Mutating a minibinder against an OmpR/PhoB-type domain

The target was an OmpR/PhoB-type domain-containing protein.

Target sequence: MLSNFPFVSGANVTVYPESHELLIAGKSVHCTPALFRLLTVLLKNYCATVSYNSLLDVGDRPLLAREQNLLKVQISYLRRLLKNSRAQLEIKNVYDTGYQARPRR

Starting binder, a minibinder of 85 residues: NNLTKKEFKEVLAQIAQVIADFKELGKKKARKAFEALVNKLGKEDKEMIKEAYYRMEDMAEDDDEEAFKEVRSNVINVVRAIAAQ

Backbone model:
């Protein structure tokens, strides 16, 4: 009946989790479901570190080698997506901990 | 999936080789070879490897050879990690 349309944003990037919409600089940007989920989690924790496990949505356990490498691939692509869409957002690796979305310098 | 353990590892090694040869093969030939190989795998492995491959493929179109080489290495490592199980 009633719908909740919360959005989450950081810099000029906004996500609408329920409608699966991504806006950058006011423009709709296509994003795969997996990358949308990653970006949503990073923005929900804007300027704070999200653990590798949380980004992959796996339990509190050591990551498998394939998981570690897949996350690196996904983050590299997400950085490309943000750059190509003129996002004023960067994704920083926090050594041995996780990733953090923060304002691009 | 009906692959023996040896066949499974051989298919993954061939996928890694196609990815390693991506620039020499070109996008069209590499994708054709890749899809023929990856479709022999079970659903979970296929979906993970396809996700990694297509992200790399998209990045190959950018003018950033160092970023591409890093992603290609990570994709090969996904494949080899699955093969090592």
């Amino acid at each position: 009946m009633l719908s909740n349309f919360p959005f989450v944003s950081g810099a000029n990037v906004t996500v609408y989790p329920e409608s699966h919409e991504l806006l950058i600089a006011g423009k709709s940007v296509h994003c795969t479901p997996a990358l949308f989920r990653l970006l949503t989690v990073l923005l929900k924790n804007y300027c704070a570190t999200v653990s590798y496990n949380s980004l992959l949505d796996v339990g509190d356990r050591p990551l498998l080698a394939r998981e570690q490498n897949l996350l690196k691939v996904q983050i590299s692509y997400l950085r490309r997506l943000l750059k190509n869409s003129r996002a004023q957002l960067e994704i920083k690796n926090v050594y041995d901990t996780g990733y953090q979305a923060r304002p691009r310098r | 999936n009906n692959l023996t353990k040896k066949e499974f590892k051989e298919v993954l090694a061939q996928i890694a080789q196609v990815i390693a040869d991506f620039k020499e093969l070109g996008k069209k030939k590499a994708r054709k070879a890749f899809e023929a190989l990856v479709n022999k795998l079970g659903k979970e492995d296929k979906e993970m490897i396809k996700e990694a491959y297509y992200r790399m493929e998209d990045m190959a179109e950018d003018d950033d050879e160092e970023a591409f080489k890093e992603v290609r290495s990570n994709v090969i490592n996904v494949v080899r990690a699955i093969a090592a199980q």

All structures and effects on binding described here were predicted by computer, not measured at the bench.

Trial 1 combined K40L in binder helix 2 with R55Y in helix 3. K40 had no lasting target contact, while R55 lay against the target's V73 and Y77. Predicted affinity turned out far higher, and this variant became the incumbent. Y55 kept those contacts, reached the target's L35 and Q74, and hydrogen-bonded to its T32. Binder E51 also gained a hydrogen bond to Q74, and binder V71 met target S76. L40 stayed clear of the interface, so an uncharged ring covering a partly hydrophobic patch was the likelier cause, though the mutations were not separated.

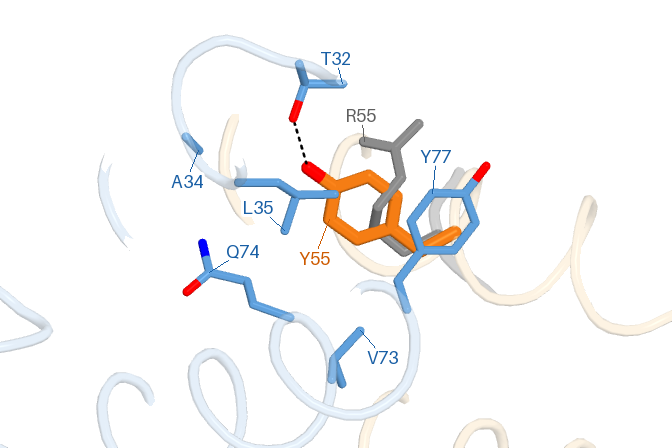
R55Y near target T32, L35, V73, Q74 and Y77, with the old side chain gray, the new one orange and target residues blue. These views use one predicted model apiece and draw its polar contacts as dashes; the text counts only contacts that most of the models share.

Trial 2 made M59L in helix 3, where methionine touched the target's S76, Y77 and R80. The variant was predicted to associate less readily than the incumbent and was dropped. Leucine kept Y77 and R80 but missed S76, as did binder V71. Methionine's longer, more flexible chain probably fitted this surface better.

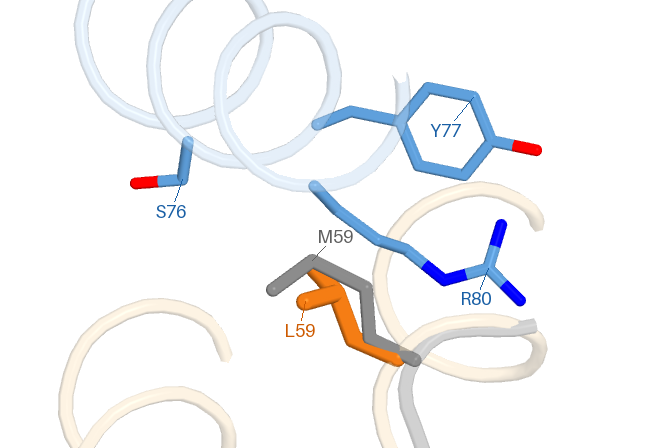
M59L beside target S76, Y77 and R80.

Trial 3 made I82V in helix 4, shortening a residue that rested on the target's R66. With it in place, the target was modelled as engaged about as well as before, and the incumbent stayed. Valine still reached R66, suggesting that isoleucine's extra carbon added little.

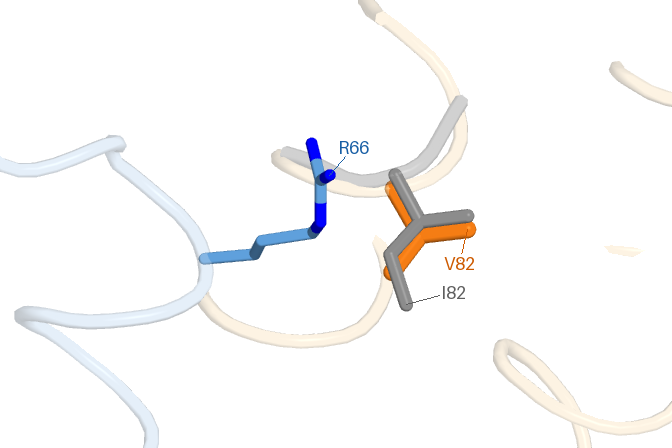
I82V beside target R66.

Trial 4 paired A52L and Y55M in helix 3. A52 touched the target's V73, and Y55 spanned its T32, L35, V73, Q74 and Y77. Against the incumbent, the variant lost on predicted affinity and was set aside. L52 additionally reached target L70, but M55 kept only L35 and Y77. Binder M48 lost the target's R66 and L70, and binder E51 shifted its hydrogen bond from target Q74 to T32, while helix 4 gained contacts with target N69. Either thinner coverage at 55 or crowding at 52 could have been responsible.

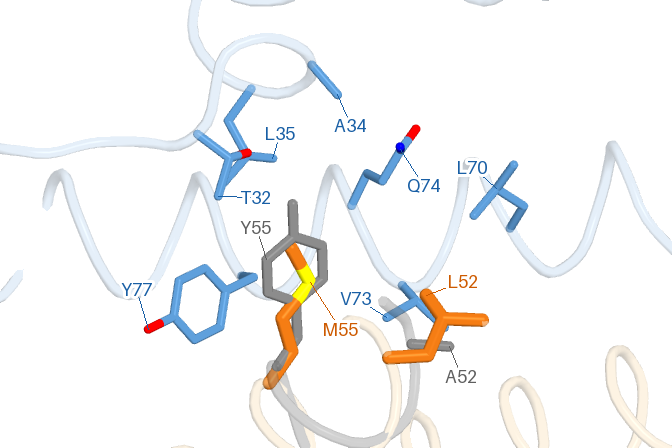
A52L and Y55M near target T32, L35, L70, V73, Q74 and Y77.

Trial 5 joined A52K in helix 3 with V75A in helix 4, both at residues touching the target's V73. Relative to the incumbent, these mutations made a far poorer predicted binder, which was discarded. No reliable bound arrangement emerged. Lysine may have brought a charge against a hydrophobic side chain, and alanine may have left a gap, but their effects could not be told apart.

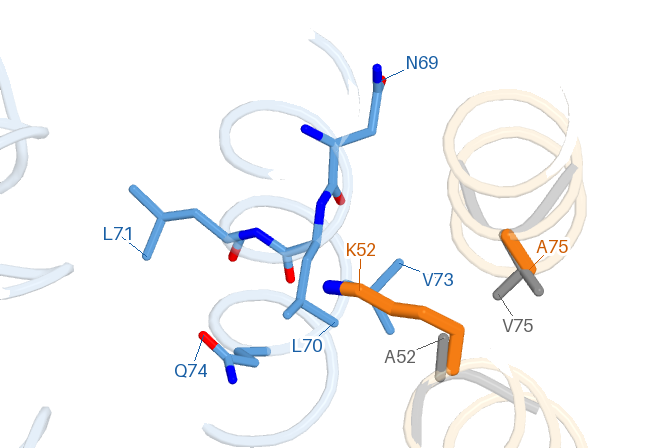
A52K and V75A overlaid on the incumbent's pose, near target N69, L70, V73 and Q74.

Trial 6 made V78I in helix 4, where valine sat against the target's N69 and L70. Computed affinity came out higher, and the variant became the incumbent. Isoleucine kept the same partners; binder N77 gained a hydrogen bond to N69, while binder V71 lost target S76. The added carbon plausibly filled the space beside L70 more snugly, showing how a fit can improve without the mutated residue finding new partners.

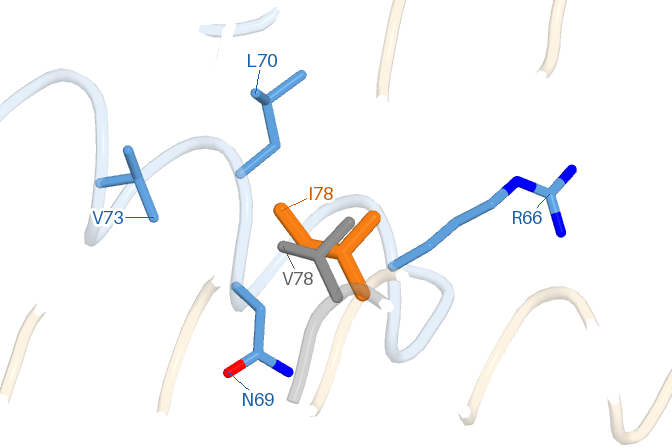
V78I among target R66, N69, L70 and V73.

Trial 7 made I82R, replacing the isoleucine that lay on the target's R66. The variant was predicted to associate far less readily than the incumbent and was rejected. The model could not place it with confidence. An arginine's carbon stem offers a surface for hydrophobic residues such as isoleucine or valine, whereas a second, bulky arginine probably brought like charges together.

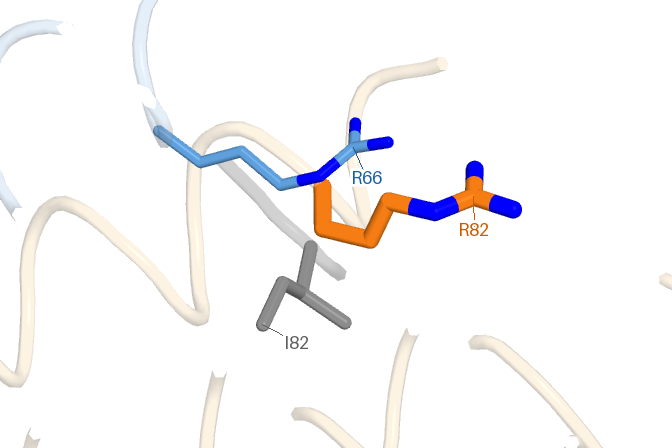
I82R beside target R66.

Trial 8 made A36K in helix 2, at a residue without persistent target contact. With lysine in place, predicted engagement of the target matched the incumbent's fairly closely, and the mutation was not kept. K36 also stayed off the target, which presumably made its charge harmless.

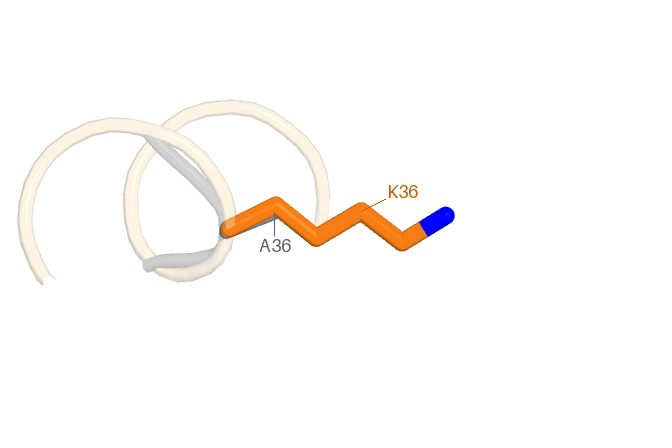
A36K, with no target residue close enough to draw.

Trial 9 made A13S in helix 1, also away from the interface. The variant roughly tied with the incumbent on predicted affinity and was not adopted. Serine found no steady partner on the target, so its hydroxyl apparently had nothing to contribute.

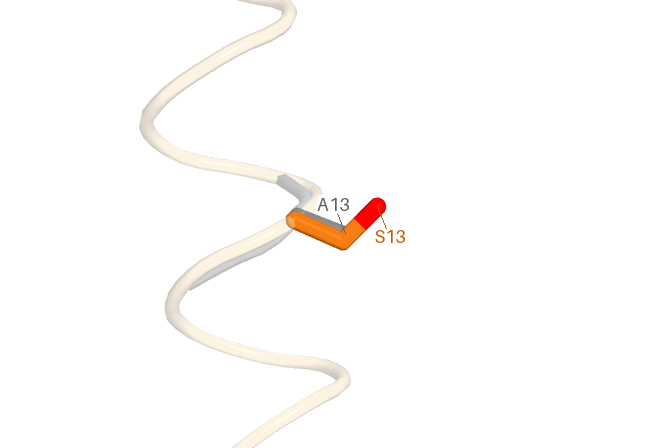
A13S, with no target residue near enough to show.

Trial 10 combined N74Q and N77S in helix 4. Binder N74 leaned on the target's K72, and binder N77 lay against and hydrogen-bonded to its N69. Together they made a much poorer predicted binder than the incumbent, which was retained. The new glutamine still met K72, but the serine only grazed N69. Serine was probably too short to replace asparagine's amide, although a cost from the glutamine could not be excluded.

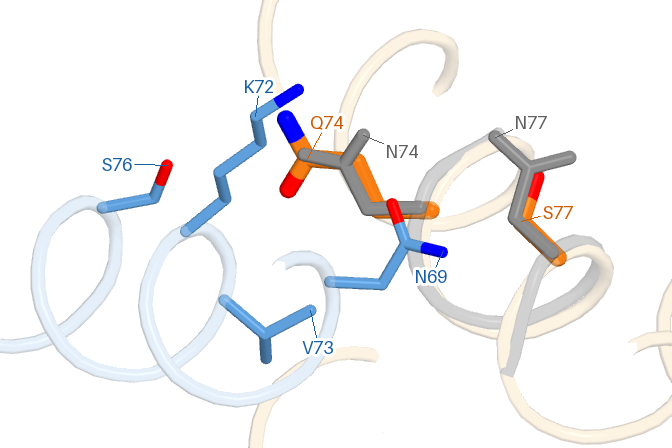
N74Q and N77S near target N69, K72, V73 and S76.

Trial 11 paired M48I and Y55L in helix 3. M48 contacted the target's R66 and L70, while Y55 covered the patch around its V73 and hydrogen-bonded to its T32. Predicted affinity was essentially unchanged, so the incumbent stood. I48 merely brushed R66, which binder I78 now reached. L55 gave up T32 and L35 but held V73, Q74 and Y77. Unless the accompanying changes compensated, the tyrosine's hydrogen bond was dispensable, and nonpolar cover of this smaller patch, which methionine had not fully supplied, mattered more.

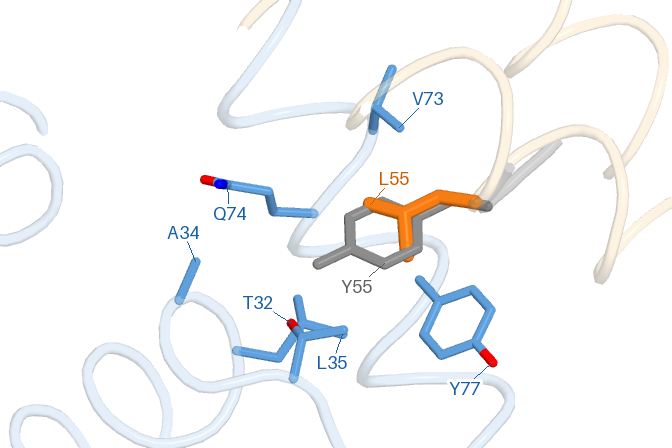
Y55L near target T32, L35, V73, Q74 and Y77.

Trial 12 combined F22Y in helix 1 with Y55R. F22 had no regular target contact, whereas Y55 stretched from the target's T32 to its Y77. The variant was expected to associate much less readily than the incumbent and was dropped. Its position on the target was uncertain. Returning a charge to the hydrophobic patch was a likely cause, but the hydroxyl at 22 might also have disturbed the binder's own fold.

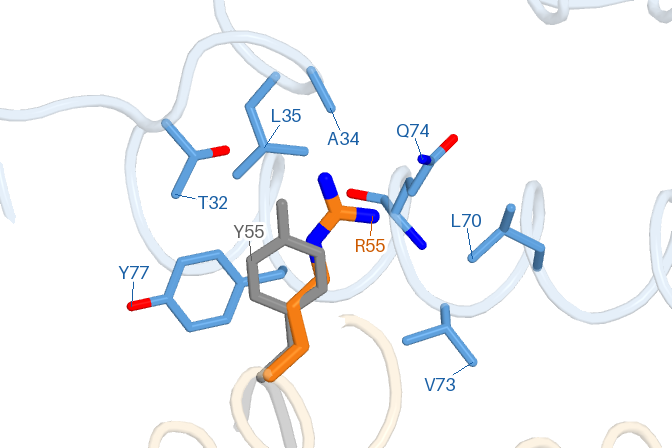
Y55R overlaid on the incumbent's pose, near target T32, L35, L70, V73, Q74 and Y77.

Trial 13 joined Q14E in helix 1 with A67E in helix 4. Neither original residue touched the target consistently. With both in place, the target was modelled as better engaged, and this variant became the incumbent. E67 formed a hydrogen bond to the target's S76, while E14 remained out of contact. The longer glutamate at 67 may have extended the interface, and added negative charge may have suited a site bearing arginines and a lysine; neither mutation was tested alone.

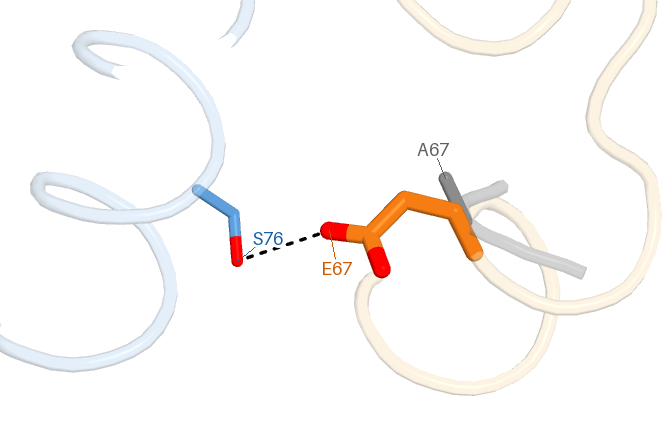
A67E beside target S76.

Trial 14 paired E51Y in helix 3 with A81Y in helix 4. E51 hydrogen-bonded to the target's Q74, and A81 nestled against its A65 and R66. Against the incumbent, the variant lost heavily on predicted affinity and was discarded. No dependable complex was obtained. A ring may not have fitted where alanine sat so close, or replacing glutamate may have removed a useful polar anchor.

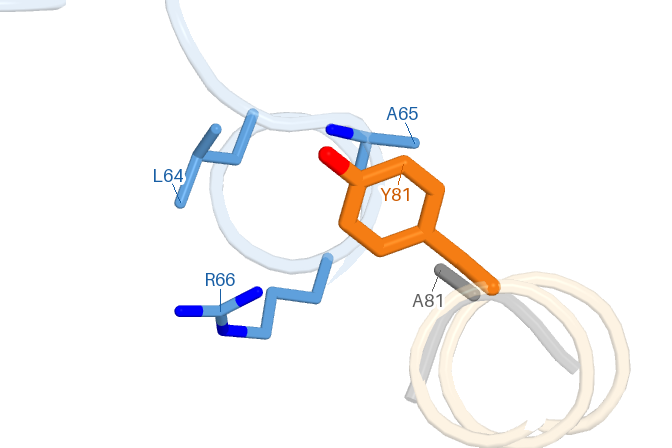
A81Y overlaid on the incumbent's pose, near target L64, A65 and R66.

Trial 15 made A20E in helix 1 and R80K in helix 4, both at binder residues without stable target contacts. The result was predicted to be about as good a binder as the incumbent, which stayed. Neither replacement settled against the target, probably explaining the tie. Elsewhere, binder V75 picked up target V73, and binder Q85 lost its hydrogen bond to target R66.

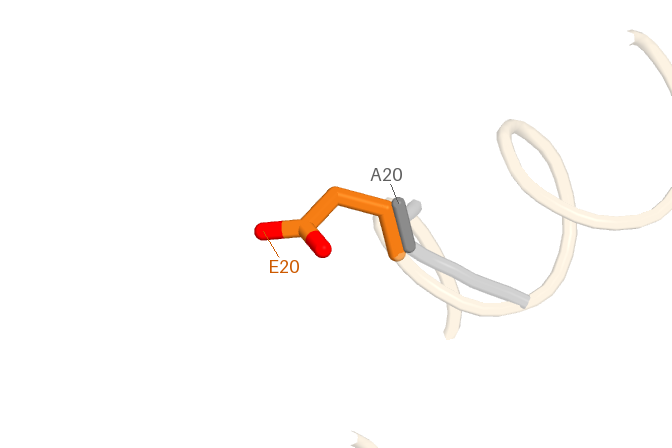
A20E, with no target residue within drawing range.

Trial 16 combined Y55R and I78V, restoring both starting residues. Y55 covered the target's T32, L35, V73, Q74 and Y77, and I78 met its N69 and L70. Predicted affinity turned out far lower, and the incumbent was kept. V78 held the same partners, but R55 missed T32 and Q74. Binder D58 lost its hydrogen bond to target Y77, and binder E67 traded target S76 for a salt bridge with target R80. Both reversals probably contributed, in line with trials 1 and 6.

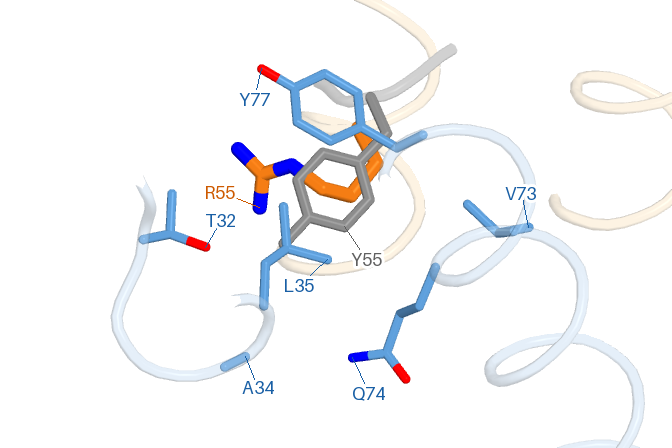
Y55R near target T32, L35, V73, Q74 and Y77.

Trial 17 paired A52E and D58K in helix 3. A52 only skimmed the target's V73, while D58 hydrogen-bonded to its Y77 and made a backbone hydrogen bond with its R80. The variant was predicted to associate far less readily than the incumbent and was rejected. It had no convincing docked structure. Lysine at 58 may have repelled target R80, and glutamate at 52 may have been too large and polar beside V73.

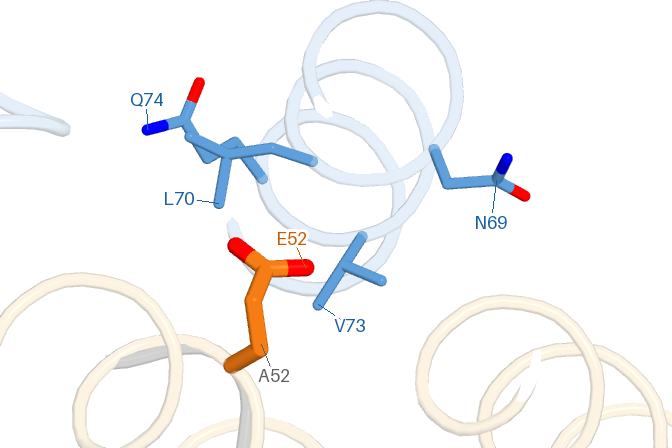
A52E overlaid on the incumbent's pose, near target N69, L70, V73 and Q74.

The best design overall came from trial 13 and carried Q14E, K40L, R55Y, A67E and V78I. It was predicted to bind far better than the starting design, with a confidently modelled interface.

Final sequence: NNLTKKEFKEVLAEIAQVIADFKELGKKKARKAFEALVNLLGKEDKEMIKEAYYYMEDMAEDDDEEEFKEVRSNVINIVRAIAAQ

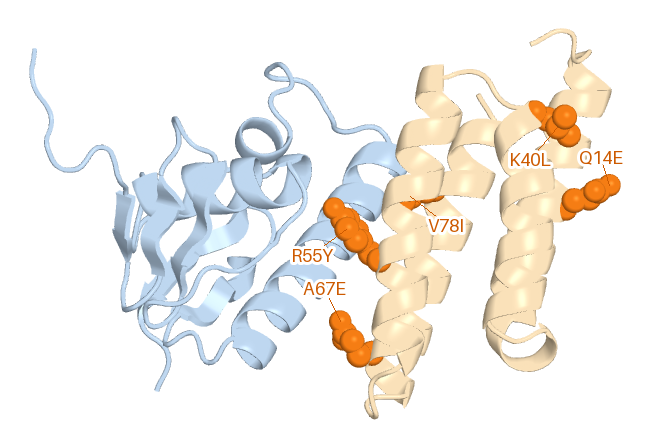
The final complex, with the target pale blue, the binder pale orange and side chains that differ from the start shown as orange spheres.

The predictions favored an interface carried by binder helices 3 and 4, with hydrophobic side chains at its center. Position 55 did best with a bulky, uncharged residue across the target's V73, Q74 and Y77: tyrosine, or leucine in the one pairing tried. Isoleucine was preferred to valine at 78, against target N69 and L70, and methionine to leucine at 59, against target S76 and Y77. Either isoleucine or valine served at 82, on target R66.

Around that center, the favored design used binder E51 to hydrogen-bond with target Q74, N77 with N69, E67 with S76 and D58 with Y77, while binder D62 formed a salt bridge with target R80. The predictions argued against arginine at 82 and probably at 55. On the weaker evidence of paired mutations, they also discouraged enlarging the alanines at 52 and 81, shortening N77 and putting a positive charge at 58.